Editing a nanobody against a Bacillaceae FeS cluster biogenesis protein

The target is an FeS cluster biogenesis domain-containing protein from Bacillaceae.

Target sequence: MMNFIVSDDAIAFYKHEMRLVDGDELHLFVRVGGVGSGGFSVGLARGKPELEAEVIEKDGILFYVTAEDAWYFDGMTIDYNADFDAVTYDNPTIINTTNPNQSKDY

Starting nanobody sequence: EVQLVESGGRLVRTGGSLRLSCAASGSLFNIGFMGWFRQAPGKEREVVALIYLSTGRLWHADFVKGRFTISRDNAKNTVYLQMNSLKPEDTAVYYCAALHSKLRIFYWGQGTQVTVSS

Folding the sequences together gives this model.
């Protein structure tokens, strides 16, 4: 079972911004590429993915994560920061995403 | 635990070709993907190419568009990056990485320097 949290404020933000109703389906996926965040970020799309996915229901909305992307979302908290009017994505369980071994310690 | 050793980085001329190798030791059980990252002096690290081990799915960054190809030799637990039509902008330290999909830990090699001269 995926350990995945979406706060009430975050789900409210999604519902408003995307005009979601109960039963709507969202696909959470890993966007690869770009600079920052170690080269990975959250992608979000309407609908169910074609590949087999775990479904997580929150407040009437169905979130789908494929097995291939589960590493990024398992342990994630999706929250809302009112100061920036933005959803935040935090997963402290992912280790060494941004610090390659560029030099030896001693 | 997985240990990664890169090899093949060297000086080449613009337009040249180079193949990088990443040998993995240890078990690849639960490794979701392996791939290549690069970091040029004064720049942030960026993903170059990934190979997803269970499906064989490949991903390549747009900036290597048809020039670089990631591949894998399952018999040797080795991942390659074939680099063609090299440009000075490709000059960087290239790192091999592997993601343990259950523990969500990235393993990194020590890097191999690629330098492309004009």
């Amino acid at each position: 079972m995926m350990n995945f949290i979406v706060s009430d404020d975050a789900i409210a933000f999604y519902k408003h911004e995307m005009r979601l109703v109960d039963g709507d389906e969202l696909h959470l996926f890993v966007r690869v590429g770009g600079v920052g965040s170690g080269g990975f970020s959250v992608g979000l799309a309407r609908g169910k993915p074609e590949l087999e996915a775990e479904v997580i229901e929150k407040d009437g909305i169905l979130f789908y994560v494929t097995a291939e992307d589960a590493w990024y979302f398992d342990g994630m908290t999706i929250d809302y920061n009112a100061d920036f009017d933005a959803v935040t994505y935090d997963n402290p369980t992912i280790i060494n995403t941004t610090n390659p071994n560029q030099s030896k310690d001693y | 635990e997985v240990q990664l050793v890169e090899s093949g980085g060297r000086l080449v001329r613009t337009g040249g070709s180079l193949r990088l190798s990443c040998a993995a030791s240890g078990s690849l059980f639960n490794i979701g993907f392996m791939g290549w990252f690069r970091q040029a002096p004064g720049k942030e690290r960026e993903v170059v190419a990934l190979i997803y081990l269970s499906t064989g799915r490949l991903w390549h960054a747009d900036f290597v568009k048809g020039r670089f190809t990631i591949s894998r030799d399952n018999a040797k637990n080795t991942v390659y990056l074939q680099m063609n039509s090299l440009k000075p902008e490709d000059t960087a330290v290239y790192y091999c990485a592997a993601l343990h999909s259950k523990l969500r830990i990235f393993y990194w090699g020590q890097g191999t320097q690629v330098t492309v001269s004009s």

Every structure and outcome here comes from computational prediction, and none from measurement.

The first variant is p.Arg104Gln, in the binder's CDR3 loop (numbering is sequential along each chain). Arg104 rests against target Trp71 and Ile94, forms a salt bridge with Asp74, and hydrogen-bonds to Thr93 and the backbones of Asp74 and Ile95. With p.Arg104Gln present, the binder's predicted hold stays about the same, so the starting design remains the reference, the best design so far. Glutamine loses the salt bridge but keeps those hydrogen bonds and adds one to the target's Trp71 backbone, which suggests that the positive charge is dispensable.

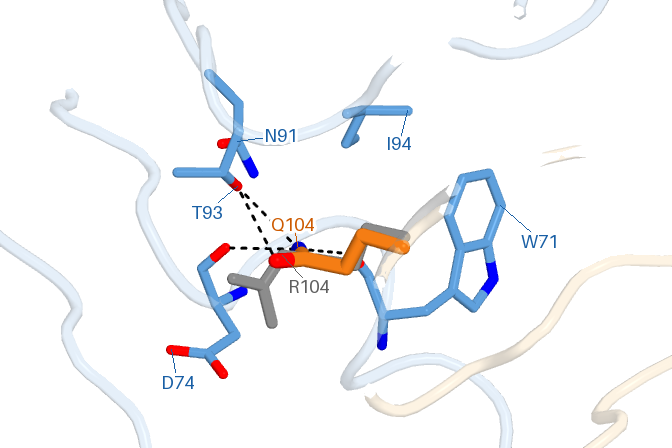
The p.Arg104Gln edit, with the old side chain gray, the new one orange, and target Trp71, Asp74, Thr93 and Ile94 blue. Only one of the repeated predictions is pictured each time, with dashes for its possible hydrogen bonds; the discussion ignores those that don't recur across predictions.

In p.Phe33Ile + p.Arg104Asp, the same arginine changes along with CDR1's Phe33, which lies against target Phe40 and Trp71. What the pair does to predicted binding is weaken it greatly. No reliable pose emerges. Aspartate may repel target Asp74, and isoleucine may lose aromatic packing, but the two effects cannot be separated.

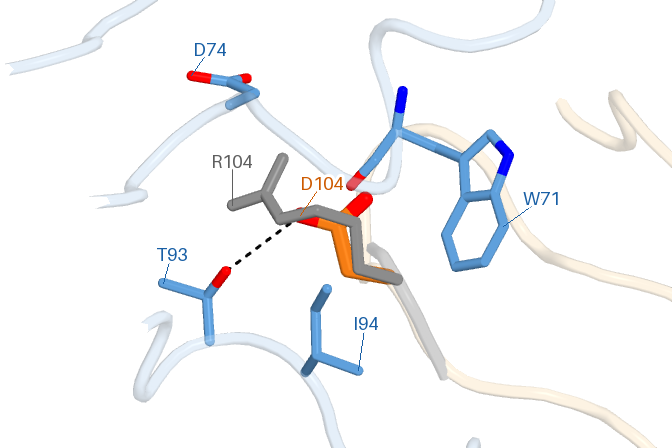
The p.Arg104Asp edit beside target Trp71, Asp74, Thr93 and Ile94.

Let's talk about p.Phe106Tyr. In CDR3, Phe106 nestles among target Phe40, Trp71, Ile94, Asn96 and Thr97, while its backbone bonds to Ile95 and Asn96. The edit badly hurts predicted binding, and the binder cannot be placed with confidence. Tyrosine adds only a hydroxyl, so this site probably lacks either room or a hydrogen-bond partner for it.

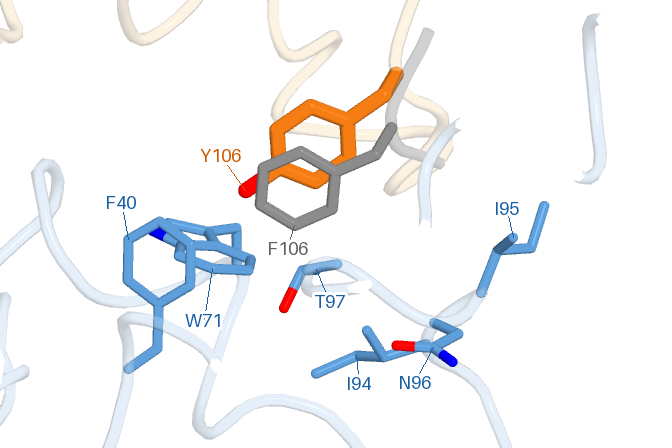
The p.Phe106Tyr edit with target Phe40, Trp71 and Ile94 through Thr97.

The p.Tyr52Trp variant enlarges a CDR2 ring that leans on target Glu68. The computed outcome is a complex about as stable as the reference. Tryptophan keeps the contact and adds a hydrogen bond to that glutamate. Such a bond may gain little because it replaces bonds to water.

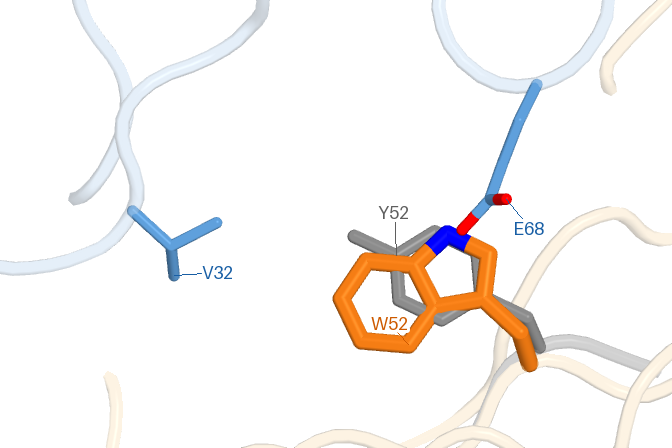
The p.Tyr52Trp edit near target Val32 and Glu68.

Also in CDR2, p.Leu50Phe replaces a leucine touching target Val32 and Phe40. The predicted interface is far worse than that of the reference, with no trustworthy pose to inspect. Both side chains are hydrophobic, so the likely problem is fitting a larger, rigid ring into the leucine's space.

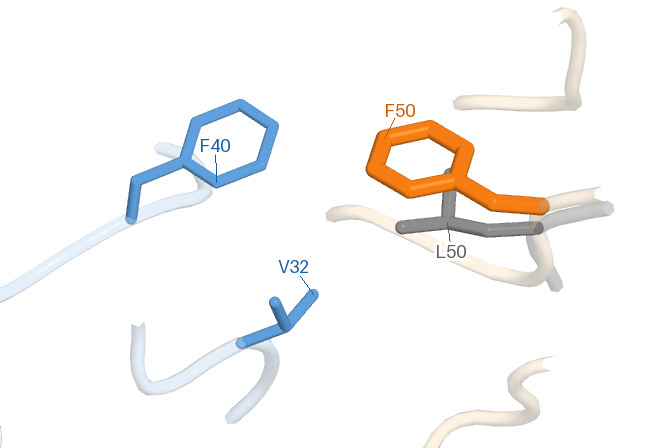
The p.Leu50Phe edit with target Val32 and Phe40.

The p.Ser101Glu variant alters a CDR3 serine that only grazes target Trp71. Provided this edit is present, the binder's hold is expected to loosen. Glutamate makes no more contact than serine did, and the binder shifts on the target. An unpaired negative charge beside the ring may be unfavorable, though the contacts do not settle the cause.

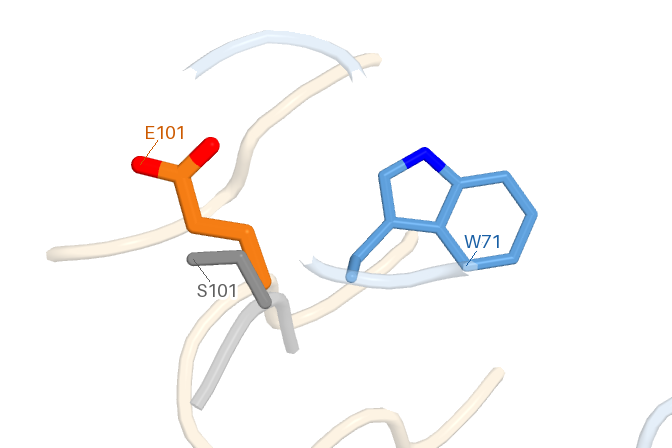
The p.Ser101Glu edit beside target Trp71.

In p.Arg104Asn + p.Ile105Val, two CDR3 side chains shorten: the arginine that reaches target Asp74 and the isoleucine lying on target Ile95. What these edits do to modelled binding is weaken it. Valine keeps the isoleucine's contact, but asparagine loses target Asp74 and Thr93, and binder Arg45 no longer rests on target Thr98. The shorter reach at position 104 is a plausible cause, although this pair alone cannot establish it.

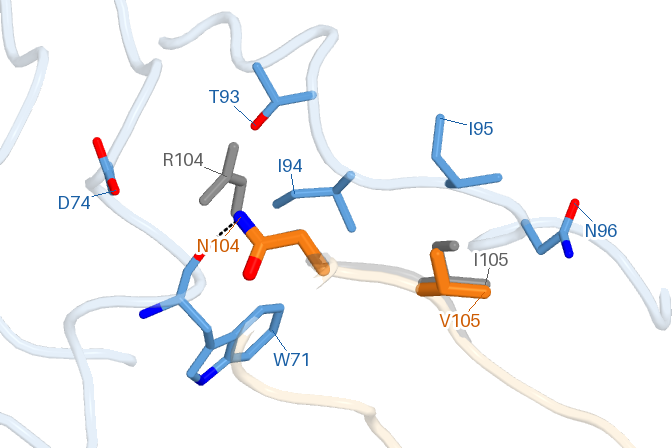
The p.Arg104Asn + p.Ile105Val edits with target Trp71, Asp74 and Thr93 through Asn96.

Consider p.Arg104Ser + p.Phe106His, which replaces both the binder's salt-bridge partner for target Asp74 and its ring against target Phe40, Trp71 and Ile94. It severely hurts predicted binding and leaves no dependable pose. Serine may be too short and histidine too polar, and either or both could be responsible.

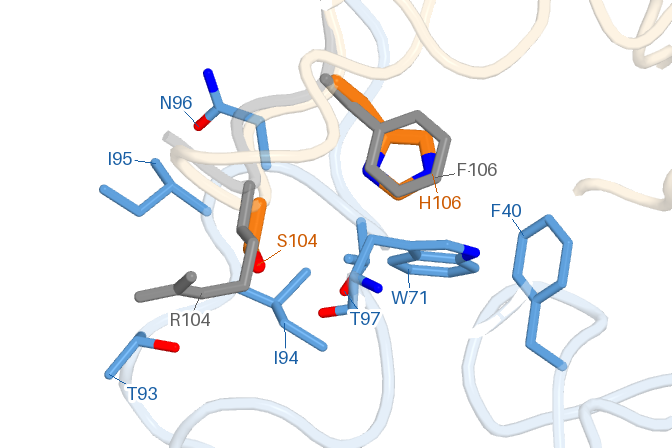
The p.Arg104Ser + p.Phe106His variant laid onto the reference pose, with target Phe40, Trp71 and Thr93 through Thr97.

The p.Arg104Asn variant changes only the arginine that spans target Trp71, Asp74 and Thr93. The predicted outcome is a less stable complex. Asparagine bonds to target Thr93 and the Trp71 backbone but misses Asp74, the pose shifts, and binder Arg45 again loses target Thr98. Glutamine, one methylene longer, reaches the target's Asp74 backbone and is tolerated, so length seems to matter more than charge here.

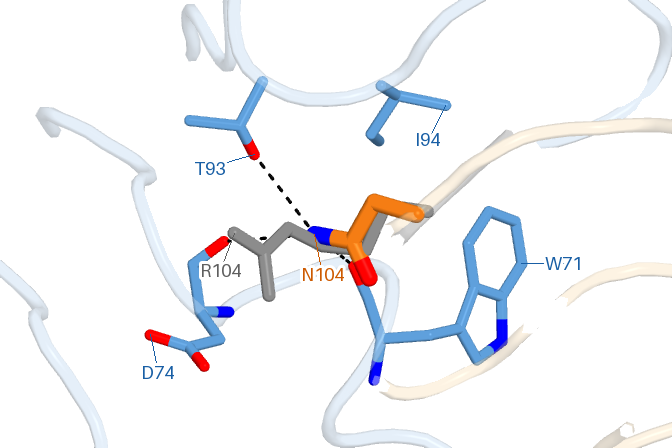
The p.Arg104Asn edit with target Trp71, Asp74, Thr93 and Ile94.

With p.Ser101Tyr, a ring replaces the binder serine that skims target Trp71. The computed interface is roughly equal to that of the reference. Tyrosine does settle against the tryptophan, so there appears to be room for a large neutral residue, but the contact brings no clear benefit.

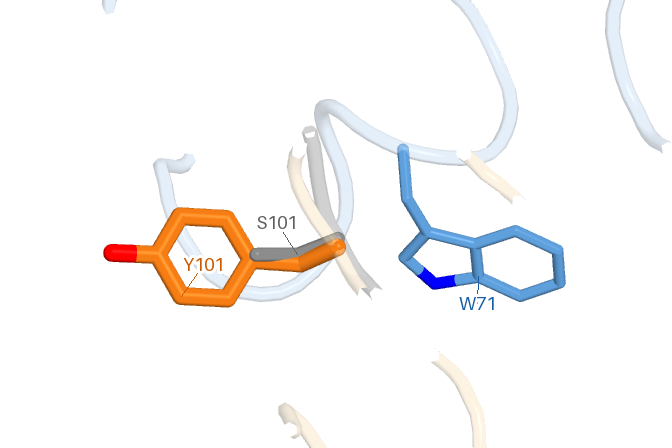
The p.Ser101Tyr edit beside target Trp71.

The p.Arg104Gln + p.Ile105Ser variant replaces the arginine paired with target Asp74 and the isoleucine touching target Ile95. Provided both edits are present, the binder's hold is predicted to tighten, and they are carried forward as the new reference. Gln104 bonds as it did alone. Ser105 still touches target Ile95 and adds a hydrogen bond to target Asn96, although binder Phe106 loses contact with target Ile94. Because glutamine alone was neutral, the serine and its new bond probably supply the gain, at least alongside Gln104.

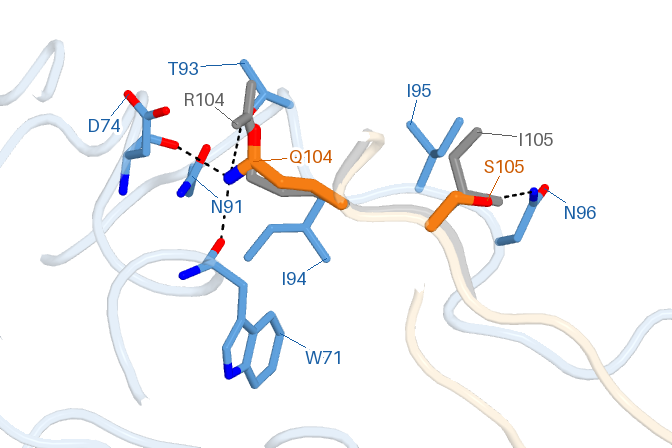
The p.Arg104Gln + p.Ile105Ser edits with target Trp71, Asp74 and Thr93 through Asn96.

In CDR2, p.Trp59Val replaces a tryptophan covering target Val32 and Gly33. What it does to predicted binding is weaken it relative to the new reference. Valine retains target Val32 but loses Gly33. Glycine leaves its backbone exposed, and a broad, flat ring probably covers that surface better than a short, branched side chain.

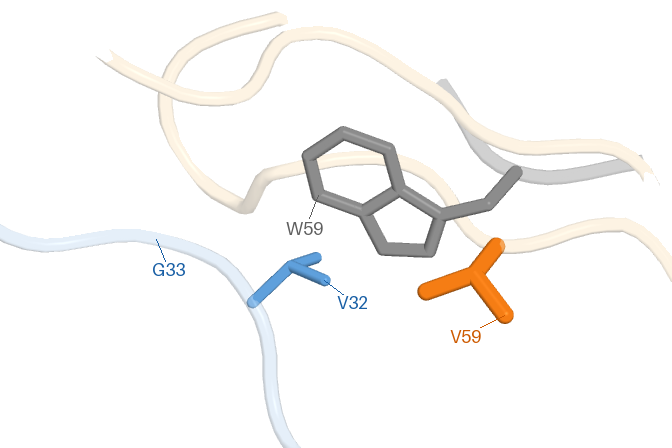
The p.Trp59Val edit with target Val32 and Gly33.

Now take p.Phe33Tyr + p.Arg57Glu. Binder Phe33 contacts target Phe40 and Trp71, while Arg57 in CDR2 forms a salt bridge with target Glu68. The pair greatly hurts computed binding, and no convincing pose results. The charge reversal could repel that glutamate, and the hydroxyl could disturb the aromatic cluster, but neither edit is tested alone.

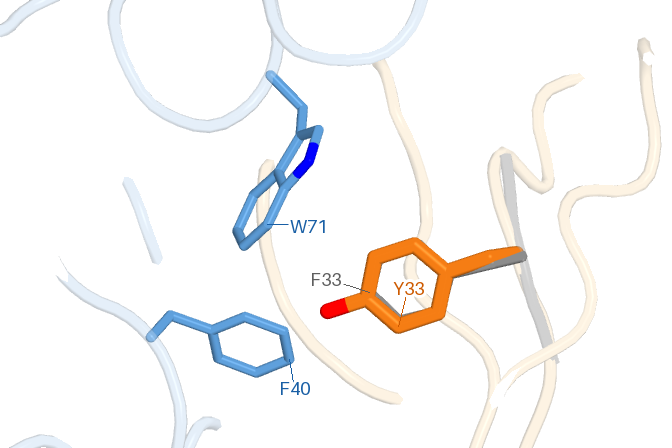
The p.Phe33Tyr edit, with the variant laid onto the reference pose, beside target Phe40 and Trp71.

The p.Phe33Leu variant changes just the CDR1 ring that meets target Phe40 and Trp71. The modelled outcome is a far less stable complex. Leucine loses the first and only brushes the second. Other contacts vanish too: binder Trp59 with target Gly33, the packing of binder Gln104 against target Thr93, and the bond from binder Ser105 to target Asn96. The phenyl ring therefore seems to help seat the wider interface.

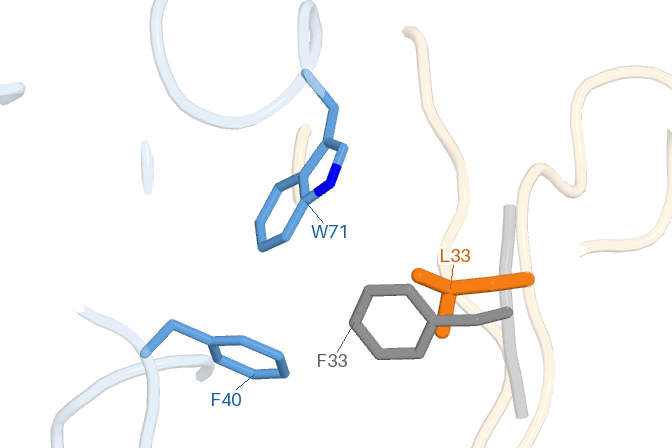
The p.Phe33Leu edit with target Phe40 and Trp71.

The p.Phe106Trp variant enlarges the CDR3 ring that touches target Phe40, Trp71, Asn96 and Thr97 in the reference. Its predicted interface is far worse, and the binder's placement is uncertain. Together with the tyrosine result, this suggests a snug site sized for phenylalanine.

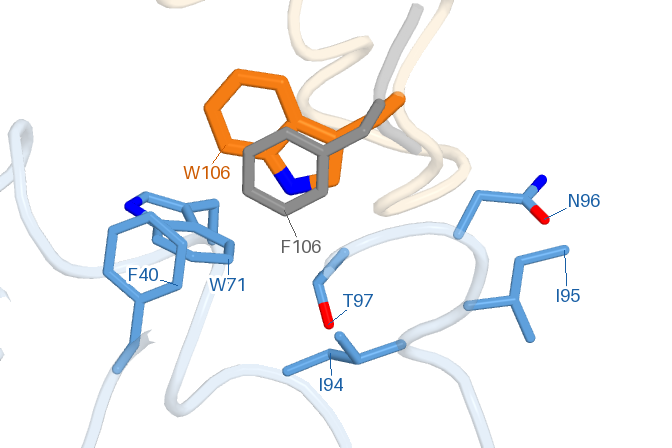
The p.Phe106Trp edit with target Phe40, Trp71 and Ile94 through Thr97.

In CDR1, p.Gly32Leu gives a side chain to a glycine that has no consistent contact with the target. With this edit present, the binder's hold is expected to tighten, and the variant becomes the reference. Leucine lies against target Glu68 and Trp71, and binder Phe106 regains target Ile94. The added side chain probably fills unused space, extending the nonpolar packing around the target's tryptophan.

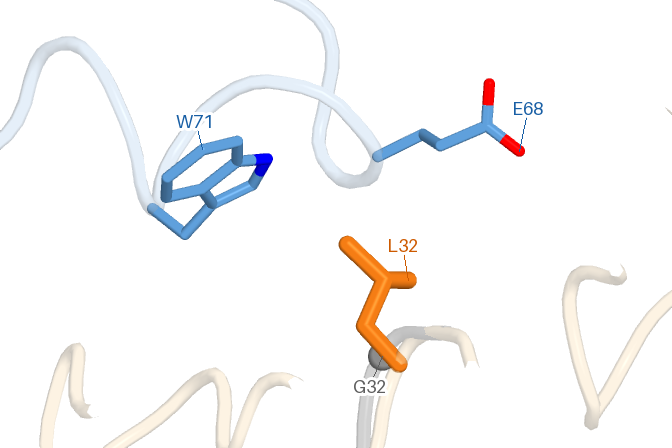
The p.Gly32Leu edit with target Glu68 and Trp71.

The best design overall is p.Gly32Leu + p.Arg104Gln + p.Ile105Ser. Its interface is modelled with confidence and is predicted to be far better than that of the starting nanobody.

Final sequence: EVQLVESGGRLVRTGGSLRLSCAASGSLFNILFMGWFRQAPGKEREVVALIYLSTGRLWHADFVKGRFTISRDNAKNTVYLQMNSLKPEDTAVYYCAALHSKLQSFYWGQGTQVTVSS

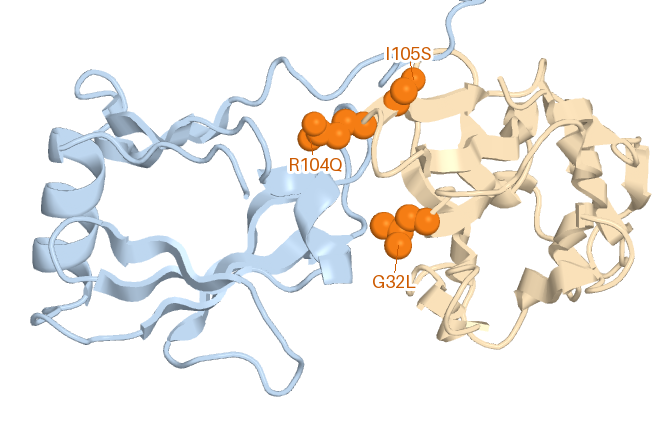
The whole final complex, with the target pale blue, the binder pale orange, and side chains that differ from the start as orange spheres.

The predictions favor a binder that fits closely around target Phe40 and Trp71. Phenylalanines at binder positions 33 and 106 and leucine at 50 appear to carry this hydrophobic core, and leucine at 32 extends it. Nearby, binder position 59 does better with a broad tryptophan over target Val32 and Gly33 than with valine. Along CDR3, the favored pairing is a polar residue at 104 long enough to reach the target's Asp74 backbone, such as glutamine, and a serine at 105 that bonds to target Asn96.

The predictions argue against enlarging binder Leu50 or Phe106, removing the ring of Phe33, shortening position 104 below glutamine's length, or placing glutamate at 101. Keeping binder Arg57 opposite target Glu68 looks prudent, although that evidence comes from a paired edit. Tryptophan at binder position 52 and tyrosine at 101 are tolerated, but their extra contacts bring no clear predicted gain.